# Reading an antibody interface on excinuclease ABC subunit C

A lone proline sat near the end of the target chain, in a short tail that formed the binding site together with largely hydrophobic strands and nearby helices. The target was excinuclease ABC subunit C from Ignavibacteriota, possibly a single domain of it, and the binder was an antibody Fv.

Target sequence: METFFTYIIFSPSKNRFYVGSTNDIQRRLNEHNSGQTKSTRPGKPWNLVFLKEFSSKSEAMKLEIKIKKRGIKRFLNDIQPG

Starting Fv: VH: EVQLVESGGGLVQPGKSLKLSCEASGFTVGEAVMHWVRQAPGRGLESVAYIRAYSDKTKYADAVKGRFTVSRDNAKNLLFLQMNILKSEDTAMYYCARQQFWIDYWGQGTMVTVSS VL: DIQMTQSPSSLPASLGDRVTINCQASQDIGYRVNWYQQKPGKAPKLLIYYRLFRADGVPSRFSGSGSGRDSSFTISSLESEDIGSYYCQQMGGSPVTFGPGTKLEIK

Structure prediction before any mutation:
């Protein structure tokens, strides 16, 4: 079964968040942290702070859009563990 | 720099109460999930209670529900654990811990001994 | 509450050994599994977050793996400074819970 992810990463140095989706979270995080993604290059290194798995690409992208509309910080507040 | 300093531990008799404090610096306690985690001598870590960021919502371990209360004072940057009806099994080192996304900073702990 | 089990409970090992500690949750908790090291007399320290990723400043000999309910923590080549206890922790359910710990000792 193919797996898709919605993820959020955080840059301590820039105090910024980035949200995206991918079918390979390990590869994607490595791409961000090796400077292969232009928009996130200035904020290296990035830490993964949210991960949600889906069985379809469209569902992962829907959550990505929802997070962008909500605001990443506000979304993370909504989902605090416990 | 983030620092957490627990205080208020000591020797107490079963059935009595004790209030622990945690003084935070380098961040605002109301903006982080704050945890109390305990460790009995020679034993593992056990989550006791936590209070959410930006709210007063709390969670408790079953073993302490109804007896312990976590609270905070954002103006003084303090976290508290009120412990009532103490039992010998509550004997432990009590840690204050901060969670931004995961628990990343811990205090050095304060020892609570419940013994007759 | 989500129960966490951990094996082994005690692990004597030699310097340079590859060491693996396993942790299992009572239900699927996603990737919200962390690993902590506690050296004797010290507060715990975060090593691995989200099952897979090293925290800042953690040497590359430490790694995490697994899926579903099952997590593993590995030290690729044991060093004398790695003595202590290791705890897995889940944050996928409420309340958060820790495994019972693994005491790592040099033979």
């Amino acid at each position: 079964m193919e797996t898709f992810f919605t993820y959020i990463i955080f840059s301590p140095s820039k105090n910024r968040f980035y949200v995206g989706s991918t079918n390979d979270i390990q590869r994607r995080l490595n791409e961000h942290n090796s400077g292969q993604t232009k928009s996130t290059r200035p904020g290296k290194p990035w830490n993964l702070v949210f991960l949600k798995e889906f069985s379809s690409k469209s569902e992962a992208m829907k959550l990505e859009i929802k997070i962008k509309k909500r605001g990443i910080k506000r979304f993370l507040n909504d989902i605090q563990p416990g | 720099e983030v620092q957490l300093v627990e205080s208020g531990g000591g020797l107490v008799q079963p059935g009595k109460s004790l209030k622990l404090s945690c003084e935070a610096s380098g961040f605002t306690v109301g903006e982080a999930v704050m945890h109390w985690v305990r460790q009995a001598p020679g034993r593992g870590l056990e989550s006791v209670a936590y209070i959410r960021a930006y709210s007063d919502k709390t969670k408790y371990a079953d073993a302490v529900k109804g007896r312990f209360t976590v609270s905070r004072d954002n103006a003084k940057n303090l976290l508290f654990l009120q412990m009532n009806i103490l039992k010998s099994e509550d004997t432990a080192m009590y840690y204050c811990a901060r969670q931004q996304f995961w628990i990343d900073y811990w205090g050095q702990g304060t020892m609570v001994t419940v013994s007759s | 509450d989500i129960q966490m089990t951990q094996s082994p409970s005690s692990l004597p090992a030699s310097l340079g050994d590859r060491v693996t500690i396993n942790c299992q949750a009572s239900q699927d908790i996603g990737y919200r599994v962390n690993w902590y090291q506690q050296k004797p007399g010290k507060a715990p320290k975060l090593l691995i977050y989200y099952r897979l990723f090293r925290a800042d400043g953690v040497p590359s000999r430490f790694s995490g793996s697994g899926s579903g309910r099952d997590s593993s923590f590995t030290i690729s080549s044991l060093e004398s400074e790695d003595i202590g206890s290791y705890y897995c922790q889940q944050m996928g359910g409420s309340p958060v819970t820790f495994g019972p710990g693994t005491k790592l000792e040099i033979k």

Every structure and binding outcome here was computed rather than measured. Numbering ran sequentially along each chain, and each variant was made from the best design so far, the incumbent.

## Light-chain L52S and M91R

Taken together, L52S and M91R appeared to favor predicted binding, and both were kept. Position 52 had no steady contact either way, while R91 in CDR-L3 grazed target P81. Heavy-chain V33 gained packing on P81, and light-chain Y50 a hydrogen bond to the target L51 backbone. The benefit may have been indirect, and neither edit could claim it alone.

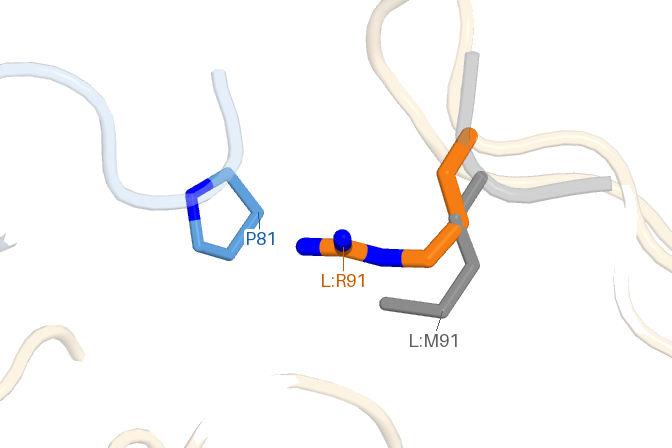
Light-chain M91R beside target P81, with the old side chain gray, the new one orange and the target blue. Dashes in these pictures mark polar contacts in a single prediction; some don't hold up in repeat predictions, and the text doesn't count them.

## Heavy-chain R52V and light-chain Y31R

Predicted binding fell sharply with R52V and Y31R, and the incumbent stayed. R52 had bonded to the target N77 backbone and rested against Q80, while Y31 had covered target F5, L51 and E53. The variant had no reliable pose, so either loss could have been responsible.

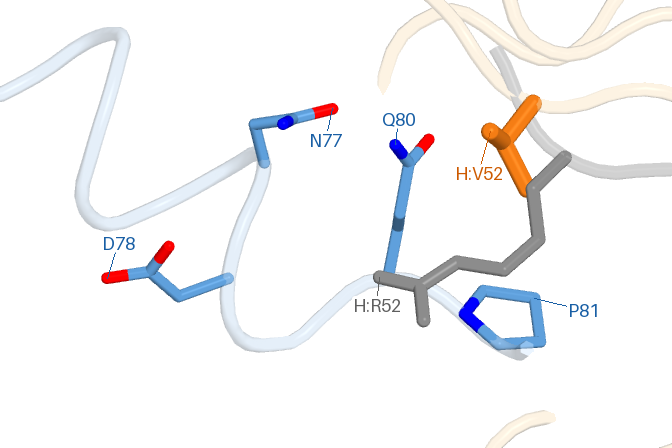
Heavy-chain R52V with target N77, D78, Q80 and P81.

## Light-chain G92L

Against the incumbent, G92L won on predicted affinity and was carried forward. Neither residue touched the target steadily, so contacts did not explain the gain. Replacing a flexible glycine may have steadied CDR-L3.

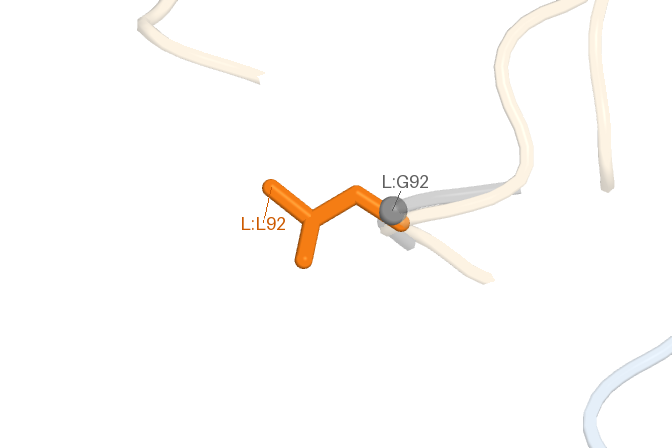
Light-chain G92L, with no target residue near enough to draw.

## Heavy-chain W102F

In the W102F variant, modelled recognition of the target was better, and the edit was kept. Both rings lay against target V49 from CDR-H3. The smaller one perhaps fitted more easily, though the contact itself was unchanged.

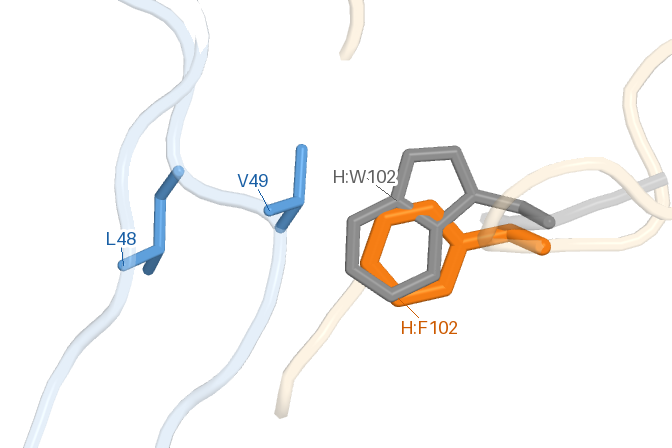
Heavy-chain W102F with target L48 and V49.

## Light-chain Y31V and Y50H

Y31V with Y50H was judged roughly inconsequential for predicted binding and was not adopted. V31 retained target L51 and E53 but lost F5 and a backbone hydrogen bond to E53. H50 still lay against target F50 and L51, added L48, and moved its backbone bond from L51 to L48. Several other contacts came and went, and a new salt bridge from light-chain R51 to target E53 may have helped offset the losses.

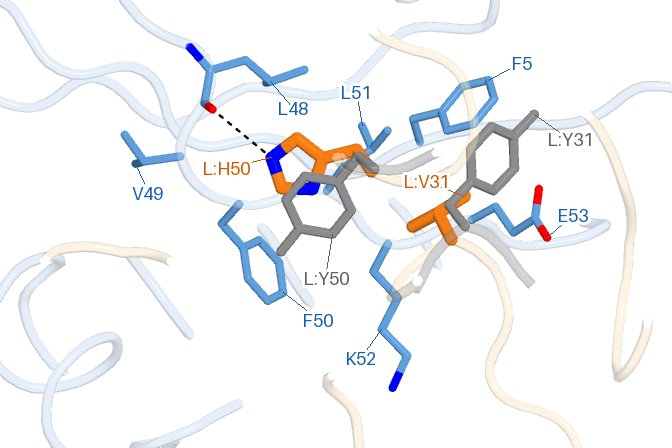
Light-chain Y31V and Y50H with target F5 and L48 through E53.

## Heavy-chain R52K

Taken on its own, R52K appeared about neutral for predicted binding, so the incumbent remained. Arginine had bonded to the backbone of target N77 and P81, whereas lysine bonded to that of Q80. Heavy-chain Y50 and A53 lost hydrogen bonds to the tail. Either long, positive side chain seemed able to serve its backbone carbonyls.

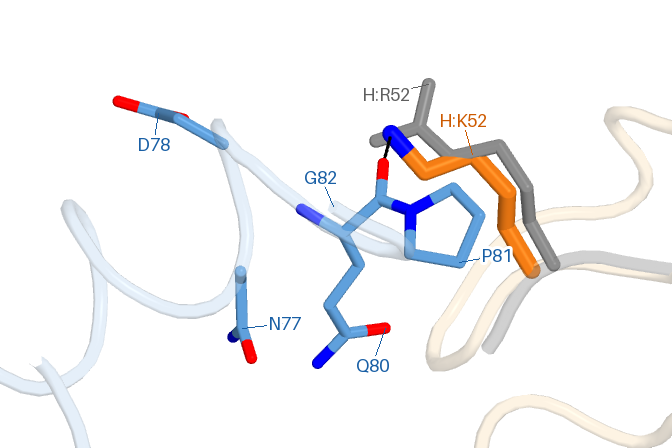
Heavy-chain R52K with target N77, D78 and Q80 through G82.

## Light-chain Y49W and Y50V

Computed binding dropped steeply with Y49W and Y50V, and both were discarded. Framework Y49 had engaged target L48, and Y50 target F50 and L51, each combining ring packing with a hydrogen bond to the backbone. No trustworthy pose emerged afterward. Tryptophan may have crowded the strand, or valine may have fallen short of it.

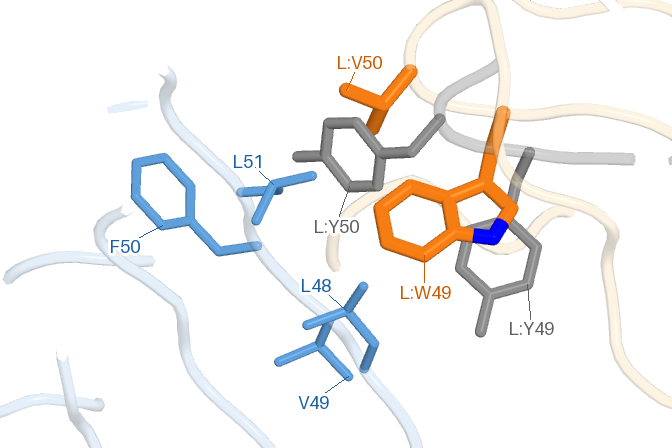
Light-chain Y49W and Y50V with target L48 through L51.

## Light-chain G93S

Against the incumbent, G93S roughly tied on predicted affinity and was not retained. Neither residue held a target contact, and new packing of light-chain Y50 against target L48 brought no evident benefit.

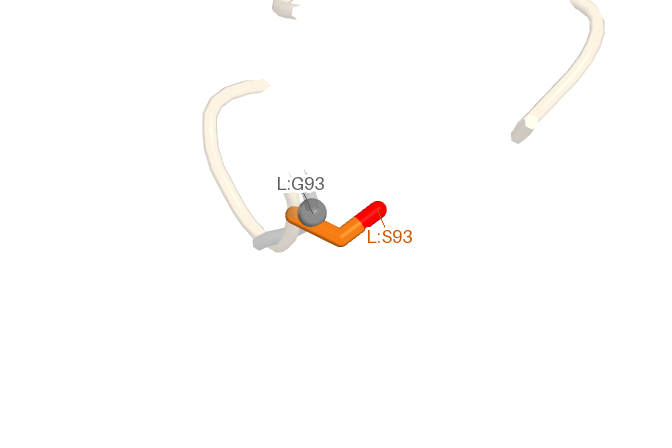
Light-chain G93S, with no target residue within drawing range.

## Heavy-chain R52K with light-chain R32Q and G93S

With R52K, R32Q and G93S, predicted recognition improved, and all three entered the incumbent. R32 had formed a salt bridge with target E53 but sat near the like charge of target K52. Q32 shed both interactions and kept the hydrogen bond to the target L51 backbone. Heavy-chain K52 bonded to the target Q80 backbone, S93 made no steady contact, and light-chain R91 gained a hold on target G82, while some hydrogen bonds elsewhere disappeared.

Because the other two edits had each been neutral, relief of repulsion by R32Q was a plausible cause, although a joint effect remained possible.

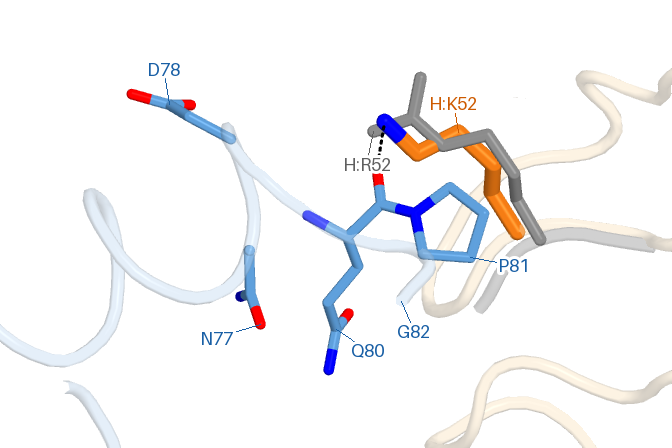
Heavy-chain R52K near target N77, D78, Q80, P81 and G82.

## Light-chain Y31D and F53I

The computed verdict on Y31D with F53I was strongly detrimental, and neither was kept. D31 merely brushed target L51, giving up F5 and E53. I53 held target L48 but no longer reached helix residues I25 and L29. Lost aromatic coverage probably hurt, as might an acid placed near target E53, but the effects could not be separated.

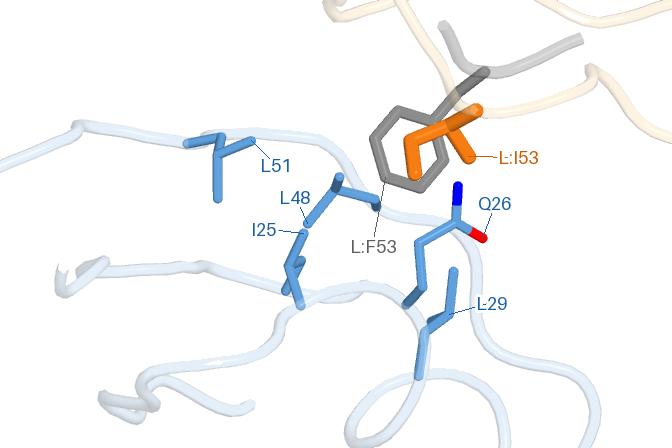
Light-chain F53I with target I25, Q26, L29, L48 and L51.

## Heavy-chain Y54R and light-chain A55Q

As a pair, Y54R and A55Q appeared to favor modelled binding and were carried forward. Y54 had leaned on target N77, whereas R54 hydrogen-bonded to it, arguably a better match for an amide. Position 55 had no steady contact before or after. Heavy-chain I103 also gained packing on target G82, and light-chain S94 a backbone bond to Q80. Neither edit was tested alone.

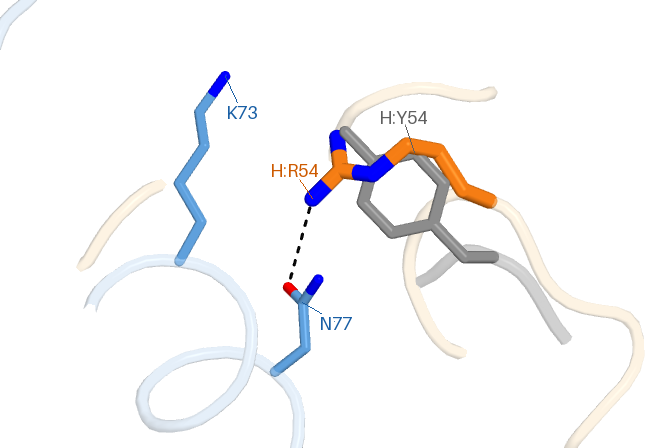
Heavy-chain Y54R with target K73 and N77.

## Heavy-chain F101L and light-chain Y50G

F101L with Y50G caused a large decrease in predicted binding, leaving the incumbent in place. F101 had nestled against target F10, F17 and V49, and Y50 against target F50 and L51. The variant could not be placed with confidence, which suggested that at least one of these rings was an anchor.

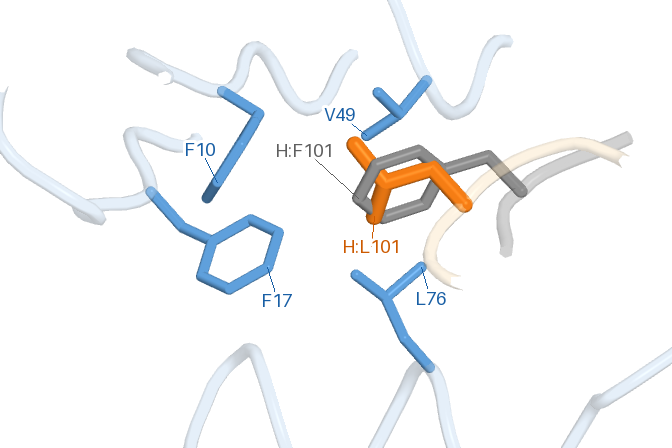
Heavy-chain F101L with target F10, F17, V49 and L76.

## Light-chain S93G

Against the incumbent, S93G lost on predicted affinity, so serine stayed. Its faint touch on target Q80 vanished, as did contacts from heavy-chain H35, K52 and Q99 to target P81, N77 and G82, respectively. Since serine and glycine had tied earlier, the value of serine seemed to depend on the surrounding edits.

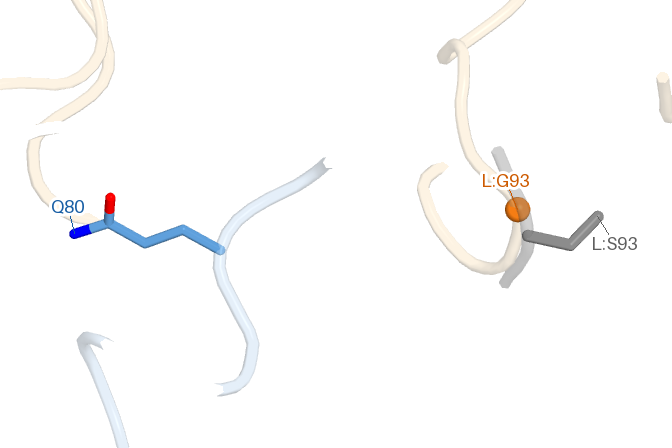
Light-chain S93G with target Q80.

## Light-chain S94D

In the S94D variant, predicted recognition was poorer, and the edit was dropped. A backbone hydrogen bond to target Q80 gave way to a bond to the G82 backbone. Heavy-chain Q99 lost its own bond to G82, heavy-chain K52 its bond to N77, and heavy-chain H35 its packing on P81. Aspartate may have drawn the tail into a less favorable position.

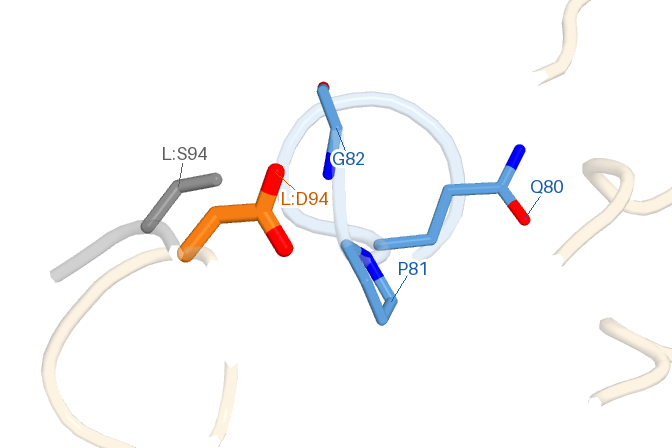
Light-chain S94D with target Q80, P81 and G82.

## Light-chain Q32G and R91M

Q32G with R91M was judged detrimental to predicted binding and was rejected. G32 lost the bond to the target L51 backbone. M91, lacking a side-chain donor, released target G82 and only skimmed P81. The pose shifted, and heavy-chain V33, H35 and Y50 all left P81. Either missing hydrogen bond could have loosened the fit.

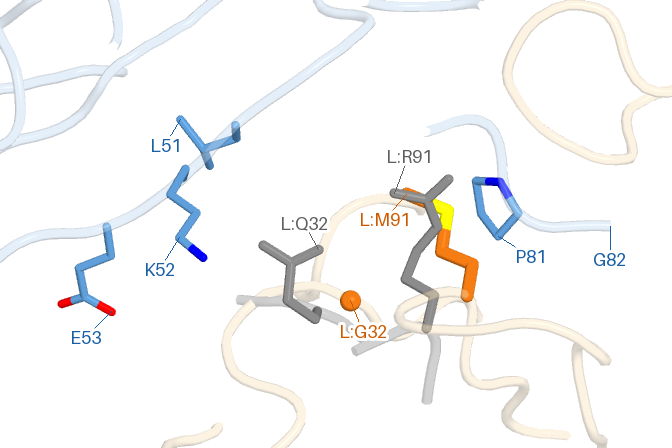
Light-chain Q32G and R91M with target L51 through E53, P81 and G82.

## The resulting design

The overall best carried heavy-chain R52K, Y54R and W102F with light-chain R32Q, L52S, A55Q, M91R, G92L and G93S. Its predicted binding was far better than that of the starting Fv, and its interface was modelled with confidence.

Final Fv: VH: EVQLVESGGGLVQPGKSLKLSCEASGFTVGEAVMHWVRQAPGRGLESVAYIKARSDKTKYADAVKGRFTVSRDNAKNLLFLQMNILKSEDTAMYYCARQQFFIDYWGQGTMVTVSS VL: DIQMTQSPSSLPASLGDRVTINCQASQDIGYQVNWYQQKPGKAPKLLIYYRSFRQDGVPSRFSGSGSGRDSSFTISSLESEDIGSYYCQQRLSSPVTFGPGTKLEIK

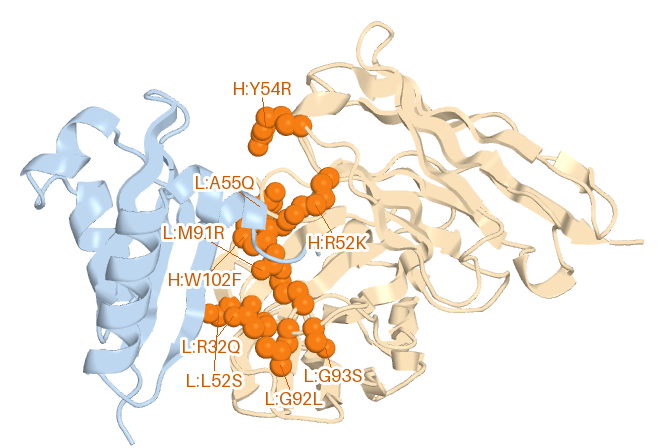
The final complex, with the target pale blue, the binder pale orange and the changed side chains as orange spheres.

## What this target wanted

On the hydrophobic face, the predictions favored aromatic rings. Heavy-chain F101 covered target F10, F17 and V49, and at neighboring position 102 phenylalanine beat tryptophan. Light-chain Y31, Y49 and Y50 lay along the strands, and light-chain F53 reached the helix. Near target K52 and E53, the favored design used a neutral hydrogen-bond donor, light-chain Q32.

Around target N77 and the tail, the predictions favored donors alongside snug packing. Heavy-chain K52 and R54 bonded to N77, while heavy-chain V33, H35 and Y50 cradled P81. Heavy-chain Q99 and light-chain Q89 and R91 held the G82 backbone. In light-chain CDR-L3, L92, S93 and S94 were preferred.

The changes to avoid, by these predictions, were aspartate at light-chain 94, a return to glycine at light-chain 93, and removal of the donors at light-chain 32 and 91 together. Every large loss came from a paired edit that included a charged residue at light-chain 31 or a small, nonaromatic one at light-chain 50, whereas valine and histidine at those respective positions were tolerated together.